Student: A lone phenylalanine stands out among the aliphatic and polar residues of this site on a GntR family transcriptional regulator from Clostridium. What does such a surface ask of an antibody Fv?

The target sequence is: MIKIIFDSETPIYLQLKNEIIKAIARGELEDGESLPSIRDLSVDIGVNLHTINKAYNLLKDEGYLIIDRRKGAIVNIKKNSKEEFIKSIDEDIEVFVSSCICKGVSKNEINKIISDKYDFIKK

The starting Fv is: VH: QVQLVQSGAEVKKPGASVKVSCKASGYSFSRLLINWMRQAPGQGLEWMGWILTKDRKTTYADKFQGRVTFTLDTSISTAYMELSRLRSDDTAVYYCARLIYDSRTGDSTEIWGQGTLVTVSS VL: DVVMTQSPLSLPVTLGQPASISCRSSQSPSKFFIDTAPHWYLQKPGQSPQLLIYEVSNRVSGVPDRFSGSGSGTDFTLKISRVEAEDVGVYYCMQLRALRRTFGQGTKLEIK

The predicted pose of the binder on its target:
């Protein structure tokens, strides 16, 4: 189940993208499962088609879904994407770690936080 | 403590307008989704619409479209509901409300104003 | 638009006995978005409505565990396992769709 917070600082398209990734990680959306059509989502949550399409296109480009002509948007975790993903986040991770160092967050503290997030999501 | 405090009761004649205020205290006014409801005497709850304080985006229930306007005064953290061309069947208690989500606990709650009685008498 | 139909509209109950209120929606909540799942409200005499149950079955903090919500598809139920004097009031179900709120007609719970 996905929750959208309309009065959040986070744009709706980014919330939708992030919540779908989390739902896949929790096993609530399985590989090969169909997502609602952009039109059905627009009717259900009152968000314009452009916003939903933006989220779905980002998910496609990031390797979380494919667009099938007959079936619509389908969860599809791109095969062999692990090494490609790790390379793609290298600078983002360096900036993140640099921010932790600047703010006085120790290696042990951030490793604990990451470990707790893995445990929370996998449960 | 978070609160929504509404303006006092009003008596209006048919054809007039009324403007009900809803002041938010105890939290930031910059990103609130404020809903408006009303309740005629002895009747159920009726949704009128909402305003998002971030960008003043509004949605009105079809029944009230063209007669209701939601506005803001961000300098005093206050939302307003104005209903025009009043009729006797607009006599009701008017409420503002906001759903609150606690991201730490995943809990939700909802804060309602105390209500504003608007009486439309001929 | 969504239509929410409650039954019964009047519910006299003996203290300590169970109570059950039904709500039927003209449209199922999205199985994908929890935001469209119904809520339950209590309006005590002379008070503003208060959220009791959100998203079918979740109690708001401080709501006694004698209150429970359940349901799926178009049929939803609020149950009170043992009615107490403070439970008197009018109960409403409400569904969000496209951020539009639709309330049921209300169920007035009274002590016999």
């Amino acid at each position: 189940m996905i929750k959208i917070i309309f009065d959040s600082e986070t744009p709706i398209y980014l919330q939708l993208k992030n919540e779908i990734i989390k739902a896949i990680a929790r096993g609530e959306l399985e590989d090969g499962e169909s997502l609602p059509s952009i039109r059905d989502l627009s009717v259900d949550i009152g968000v314009n088609l452009h916003t939903i399409n933006k989220a779905y296109n980002l998910l496609k480009d990031e390797g979380y879904l494919i667009i099938d002509r007959r079936k619509g948007a389908i969860v599809n975790i791109k095969k062999n994407s692990k090494e490609e993903f790790i390379k793609s986040i290298d600078e983002d991770i360096e900036v993140f770690v640099s921010s932790c160092i600047c703010k006085g967050v120790s290696k042990n503290e951030i490793n604990k936080i990451i470990s707790d997030k893995y445990d929370f999501i996998k449960k | 403590q978070v609160q929504l405090v509404q303006s006092g009761a009003e008596v209006k004649k048919p054809g007039a307008s009324v403007k009900v205020s809803c002041k938010a205290s105890g939290y930031s006014f910059s990103r609130l989704l404020i809903n408006w409801m009303r309740q005629a005497p002895g009747q159920g709850l009726e949704w009128m619409g909402w305003i998002l304080t971030k960008d003043r985006k509004t949605t009105y229930a079809d029944k009230f479209q063209g007669r209701v306007t939601f506005t803001l005064d961000t300098s005093i953290s206050t939302a307003y509901m104005e209903l025009s061309r009043l009729r006797s069947d607009d006599t009701a208690v008017y409420y503002c409300a906001r759903l609150i989500y606690d991201s730490r606990t995943g809990d939700s709650t909802e804060i309602w104003g105390q209500g504003t009685l608007v009486t439309v008498s001929s | 638009d969504v239509v929410m139909t409650q039954s019964p509209l009047s519910l006299p109950v003996t203290l300590g006995q169970p109570a059950s209120i039904s709500c039927r929606s003209s449209q199922s909540p999205s199985k994908f978005f929890i935001d469209t799942a119904p809520h339950w409200y209590l309006q005590k005499p002379g008070q503003s409505p208060q959220l009791l149950i959100y998203e079918v079955s979740n109690r708001v903090s401080g709501v006694p565990d004698r209150f429970s919500g359940s349901g799926s598809g178009t049929d939803f139920t609020l149950k009170i396992s043992r009615v107490e004097a403070e439970d008197v009031g009018v109960y409403y179900c409400m569904q969000l769709r496209a951020l539009r709120r639709t309330f049921g007609q209300g169920t007035k719970l009274e002590i016999k």

Tutor: We can compare variants, bearing in mind that every structure and outcome here comes from computer prediction rather than measurement. H: and L: mark the antibody's heavy and light chains, and target residues have no prefix. Numbering runs sequentially along each chain, and each round starts from the running best.

Student: How does L:F32E, in CDR-L1, fare?

Tutor: It underperforms the start in silico. L:Phe32 rests against Ile2, Ile20, Leu29, Leu35, Pro36 and Leu41, and its backbone hydrogen-bonds to that of Ile2. The glutamate variant has no reliable modelled pose, probably because a charge is costly to bury among these greasy side chains.

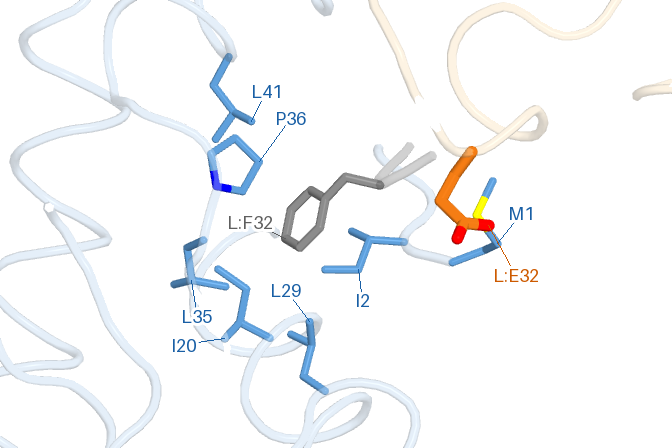
L:F32E is laid onto the earlier pose, with the old side chain gray, the new one orange, and target residues including Ile2, Ile20 and Leu41 blue. Only one of the repeated predictions is pictured each time, with dashes for its possible hydrogen bonds; some don't hold up in repeat predictions, and the text doesn't count them.

Student: What about L:A98L, in CDR-L3?

Tutor: That scores below the start. L:Ala98 makes a backbone-to-backbone hydrogen bond with Asp44, and with leucine the complex cannot be placed with confidence. Where main chains approach so closely, there may be little room for a bulky side chain.

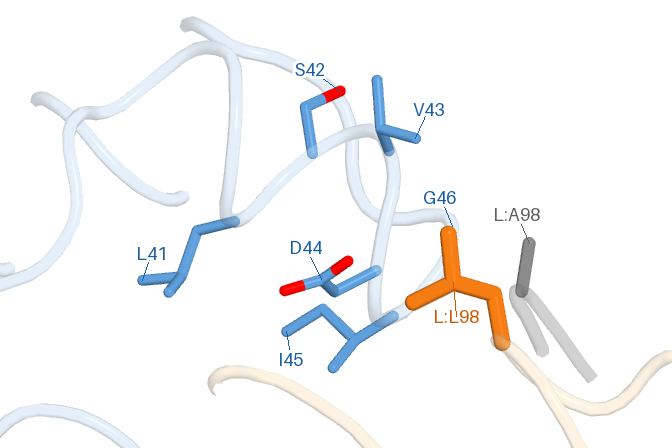
L:A98L is overlaid on the earlier pose near Val43, Asp44 and Ile45.

Student: And L:A98S at the same position?

Tutor: It scores about level, so alanine stays. Serine preserves the backbone bond to Asp44 and adds a hydrogen bond to the Val43 backbone. A small residue seems to fit, though the added bond may only repay the cost of taking the hydroxyl out of water.

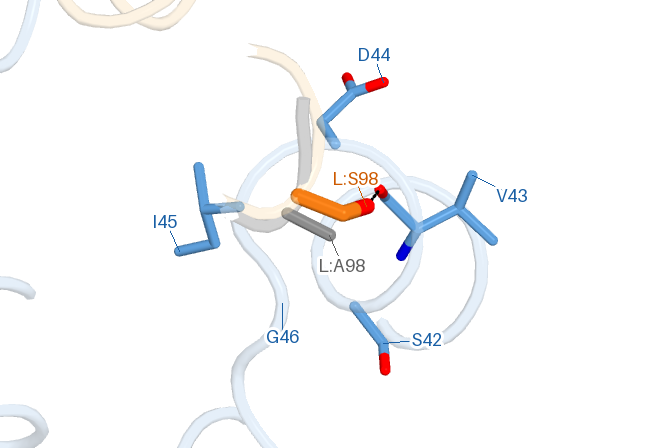
L:A98S is shown with Val43 and Asp44.

Student: Next door is L:R97A. What happens there?

Tutor: This swap outperforms the start in silico and becomes the running best. L:Arg97 lies against Asp44 and forms a salt bridge with it, whereas alanine hardly reaches it. The lost contacts don't explain the gain. Perhaps ordering and desolvating a long arginine costs more than this salt bridge returns.

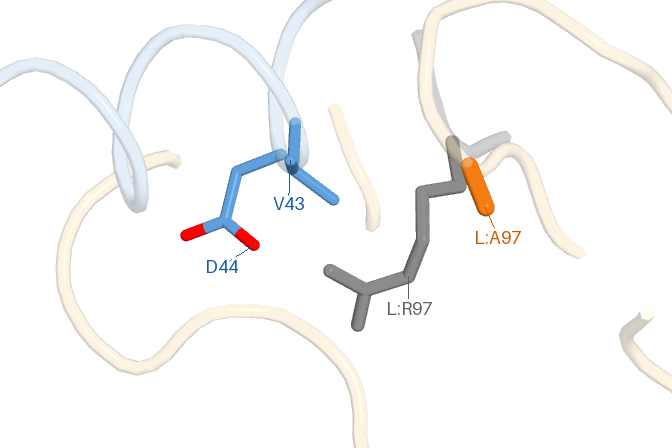
L:R97A appears beside Val43 and Asp44.

Student: With L:Ala97 carried forward, what does L:T36N do in CDR-L1?

Tutor: It scores below the running best. L:Thr36 only grazes Asp44, yet asparagine leaves the predicted docking uncertain. So slight a contact explains little, and threonine may matter more for the shape of its own loop.

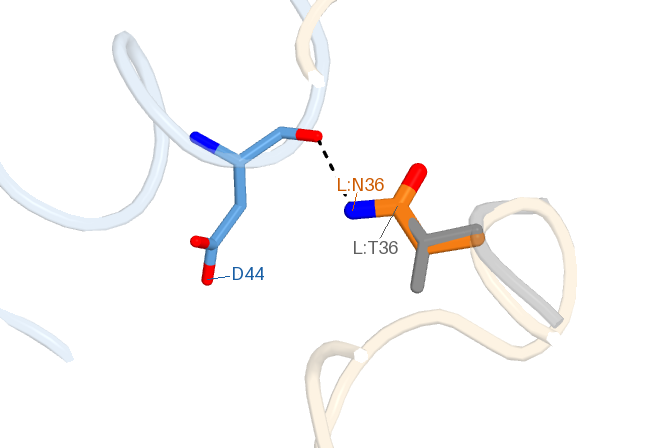
L:T36N is drawn with Asp44.

Student: How about L:F33Y, in that same loop?

Tutor: It underperforms by a wide margin. L:Phe33 nestles among Ile2, Ile4, Leu16, Leu41, Asp44 and Ile45, a mostly hydrophobic pocket. Tyrosine adds only a hydroxyl, but no dependable pose emerges. That group probably lacks either room or a hydrogen-bonding partner.

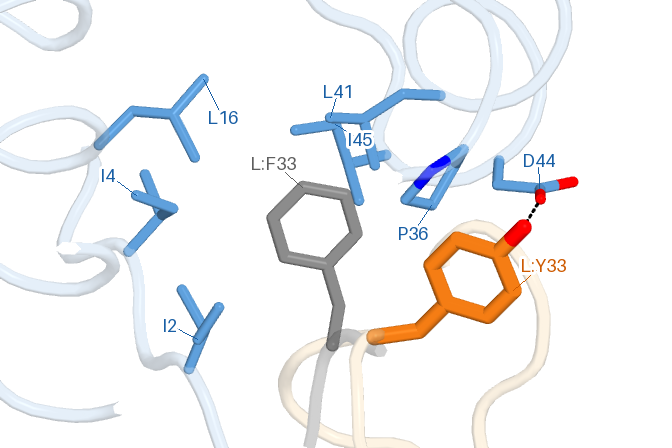
L:F33Y is shown among Ile4, Leu16, Leu41 and Ile45.

Student: What of the opposite exchange in CDR-H3, H:Y101F?

Tutor: The result is essentially a tie, and tyrosine is retained. Either ring lies against Lys3 and Ile5, which suggests that the hydroxyl contributes little here.

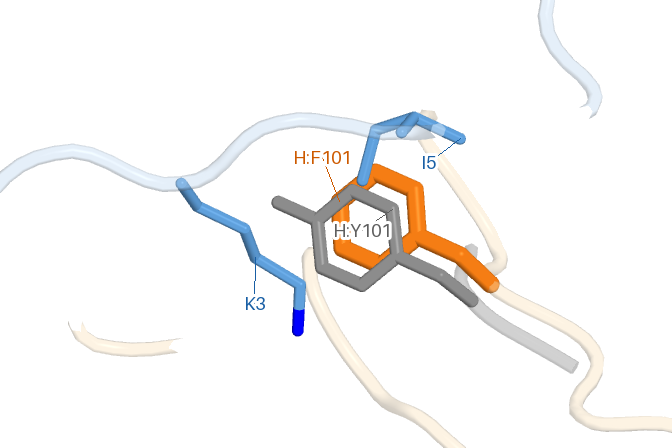
H:Y101F appears with Lys3 and Ile5.

Student: Back in CDR-L1, how does L:S30T turn out?

Tutor: It scores far below the running best. In that design, L:Ser30 sits against Asp44 and hydrogen-bonds to it. Threonine also has a hydroxyl, but the variant's placement on the target is unreliable. Its extra methyl may crowd the site or turn the hydroxyl away from Asp44.

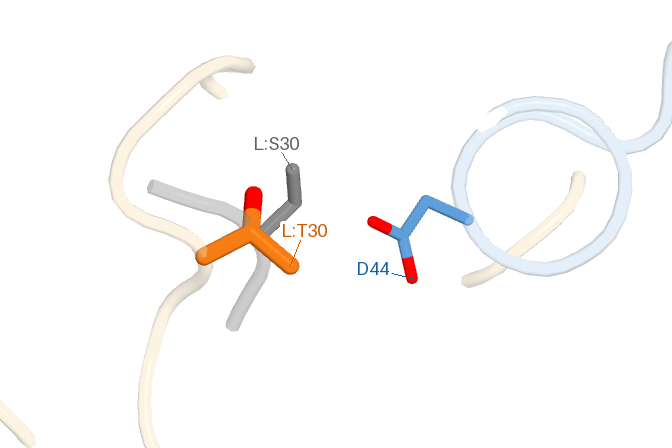
L:S30T is pictured next to Asp44.

Student: What does L:L99M do in CDR-L3?

Tutor: It strongly outperforms the running best in silico and takes its place. L:Leu99 contacts Phe6, the phenylalanine you point out. Methionine keeps that contact and also reaches Ile45. Its longer, unbranched chain plausibly follows this hydrophobic surface better than forked leucine can.

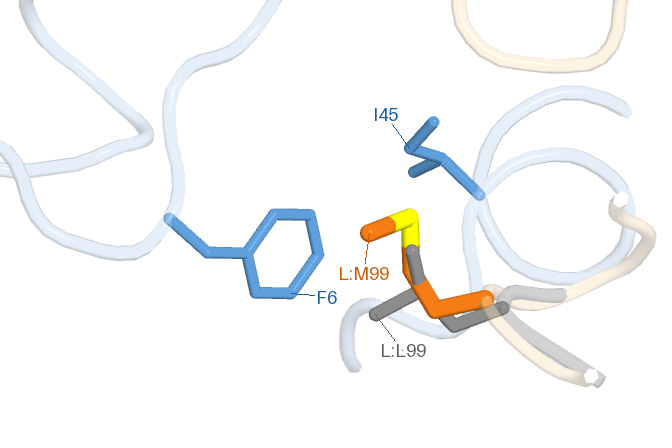
L:L99M is shown with Phe6 and Ile45.

Student: Building on L:Ala97 and L:Met99, what about L:D35N in CDR-L1?

Tutor: That scores above the running best and is carried forward too. L:Asp35 touches Lys3, Ile4 and Ile45 and hydrogen-bonds to the Ile4 backbone. Asparagine keeps the Lys3 contact and that bond while giving up the other packing. The benefit may be chemical: a neutral amide is easier to bury than a carboxylate, and it can donate hydrogen bonds as well as accept them.

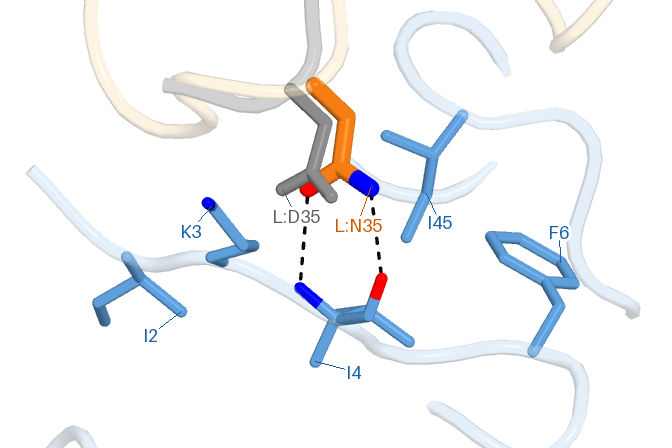
L:D35N is drawn near Lys3, Ile4 and Ile45.

Student: How does L:F32E behave in this updated background?

Tutor: It scores far below the running best. Here L:Phe32 covers Ile2, Ile20, Pro36 and Leu41, with its backbone still bonded to Ile2. Glutamate again yields no trustworthy pose, so the swaps elsewhere don't appear to make this patch hospitable to charge.

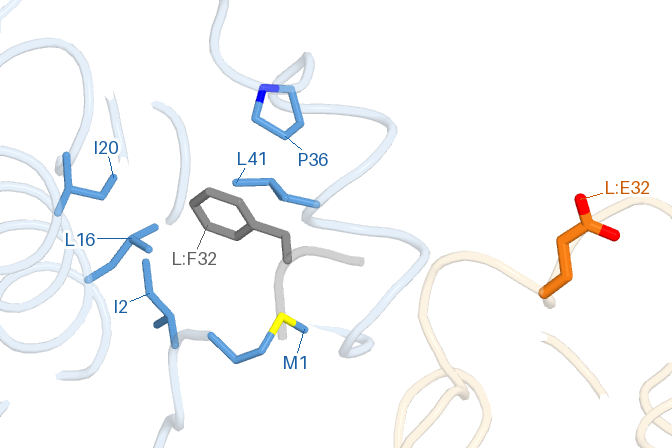
L:F32E is superimposed on the earlier design's pose amid Ile2, Ile20, Pro36 and Leu41.

Student: And the round with L:F33L?

Tutor: Leucine underperforms heavily in silico. It still touches Asp44 and Ile45 but loses the ring's contacts with Ile2, Ile4, Leu16 and Leu41. Its neighbours change as well: L:Ser30 lets go of Asp44 and L:Ile34 of Met1, although L:Phe32 picks up Leu29 and Leu35. Leucine is hydrophobic, but it seems too short to fill the pocket.

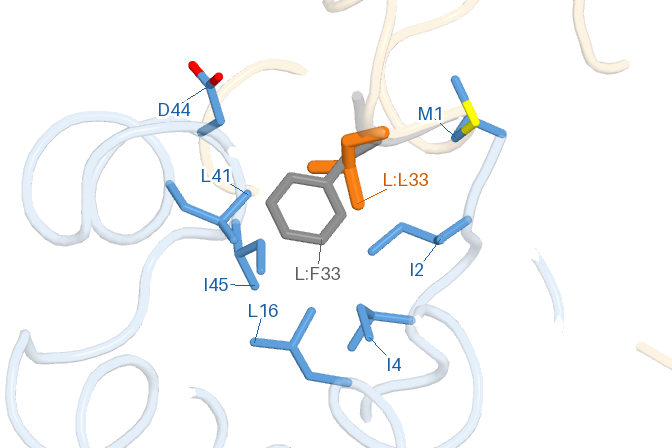
L:F33L appears with Ile4, Leu16, Asp44 and Ile45.

Student: What comes of L:T36P?

Tutor: It scores far below the running best. Threonine brushes Asp44 and Ile45, and proline brushes only Asp44, a difference too small to account for the drop. Proline restricts the backbone and removes its amide hydrogen, so, as with asparagine here, I suspect an effect on the loop itself.

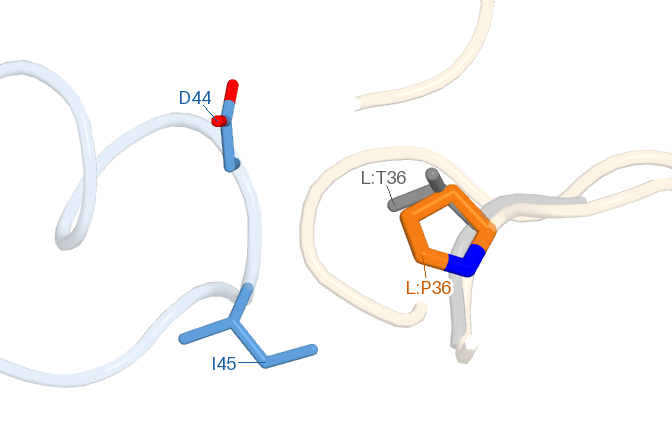
L:T36P is shown beside Asp44 and Ile45.

Student: On the heavy chain, how does H:Y101E compare?

Tutor: It comes out roughly even, so tyrosine stays. The ring's packing against Lys3 and Ile5 gives way to a salt bridge with Lys3, while the new negative charge sits near Asp7. Those effects may cancel, or, given that phenylalanine also ties, this position may simply be permissive.

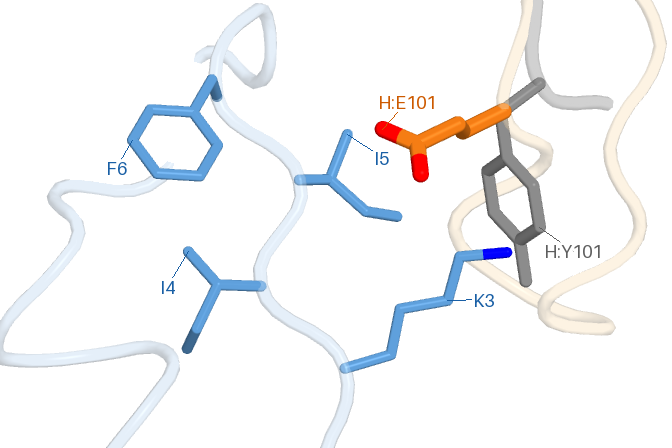
H:Y101E is pictured with Lys3 and Ile5.

Student: What happens with L:F33W?

Tutor: Tryptophan greatly underperforms the running best. It touches the same target residues as phenylalanine and adds a hydrogen bond to the Leu41 backbone. Nearby, L:Phe32 gains packing with Leu16 and L:Ile34 with Ile2, but L:Ser30 loses its hydrogen bond to Asp44. The contacts alone don't explain so large a fall, though the bigger ring may strain the fit of the loop.

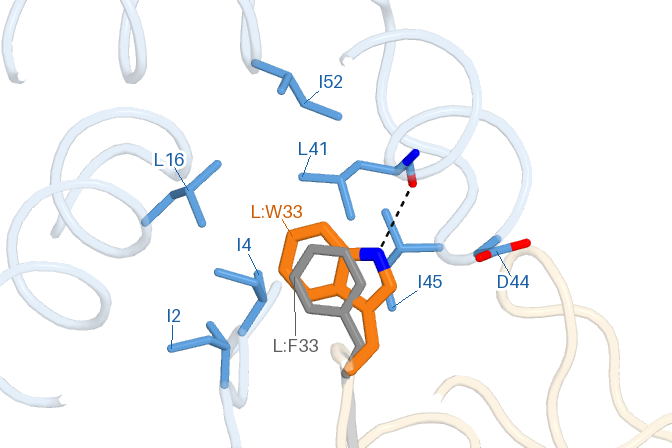
L:F33W is drawn among Ile4, Leu16, Leu41 and Asp44.

Student: And L:N35F?

Tutor: It scores far below the running best, so asparagine remains. Phenylalanine keeps the Lys3 contact and adds packing against Ile4 and Ile45, and a backbone hydrogen bond appears from H:Leu33 to Asp7. However, the hydrogen bond to the Ile4 backbone, which both aspartate and asparagine make, disappears. Covering a polar backbone group without giving it a partner probably costs more than the packing earns.

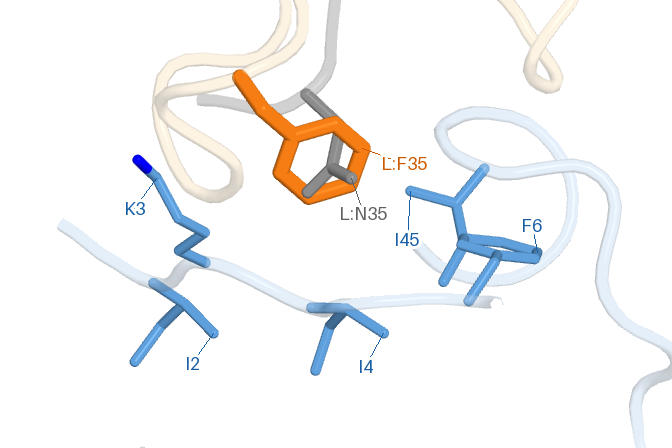
L:N35F appears alongside Lys3, Ile4 and Ile45.

Student: Which design ranks highest overall?

Tutor: The one carrying L:R97A, L:L99M and L:D35N. It scores far above the start, and its interface is predicted with confidence.

Its sequence is: VH: QVQLVQSGAEVKKPGASVKVSCKASGYSFSRLLINWMRQAPGQGLEWMGWILTKDRKTTYADKFQGRVTFTLDTSISTAYMELSRLRSDDTAVYYCARLIYDSRTGDSTEIWGQGTLVTVSS VL: DVVMTQSPLSLPVTLGQPASISCRSSQSPSKFFINTAPHWYLQKPGQSPQLLIYEVSNRVSGVPDRFSGSGSGTDFTLKISRVEAEDVGVYYCMQLAAMRRTFGQGTKLEIK

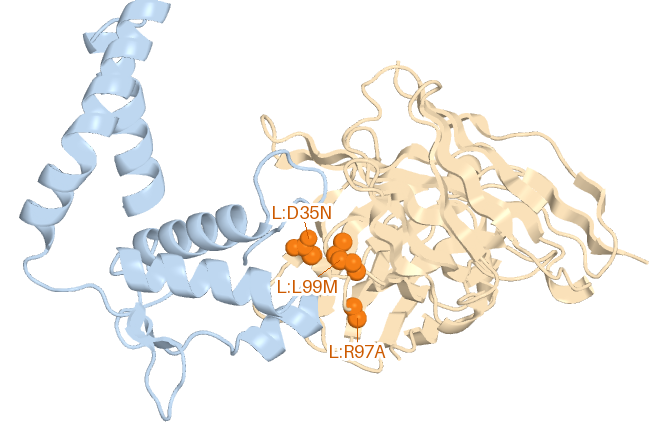
The whole final complex is shown with the target pale blue, the binder pale orange, and the side chains changed by L:D35N, L:R97A and L:L99M as orange spheres.

Student: So what does this target want from a binder?

Tutor: The predictions favor a closely fitted hydrophobic centre supplied by CDR-L1. L:Phe32 covers the patch around Ile2, Ile20 and Pro36, while L:Phe33 fills the pocket by Ile4, Leu16 and Leu41, where tyrosine, leucine and tryptophan all score far below it. From CDR-L3, flexible L:Met99 is preferred against Phe6. Its Ile45 contact is absent from the final model, so that contact is an uncertain explanation for its advantage.

Around that centre, they favor small or neutral residues that make hydrogen bonds. L:Ser30 bonds to Asp44 and L:Asn35 to the Ile4 backbone. Main chain also meets main chain, with L:Phe32 and L:Ile34 pairing with Ile2, and L:Ala98 with Asp44. Alanine or serine serves at L:98, and alanine is preferred to arginine at L:97.

The modelled interface also has salt bridges from H:Arg31 to Glu9, H:Arg98 to Asp7 and L:Glu55 to Lys3, though no swap tests their worth. H:101 accepts tyrosine, phenylalanine or glutamate about equally.

For predicted binding, avoid a negative charge at L:32, a reshaped side chain at L:33, extra bulk at L:30 or L:98, a ring in place of the hydrogen-bonding group at L:35, and asparagine or proline in place of L:Thr36.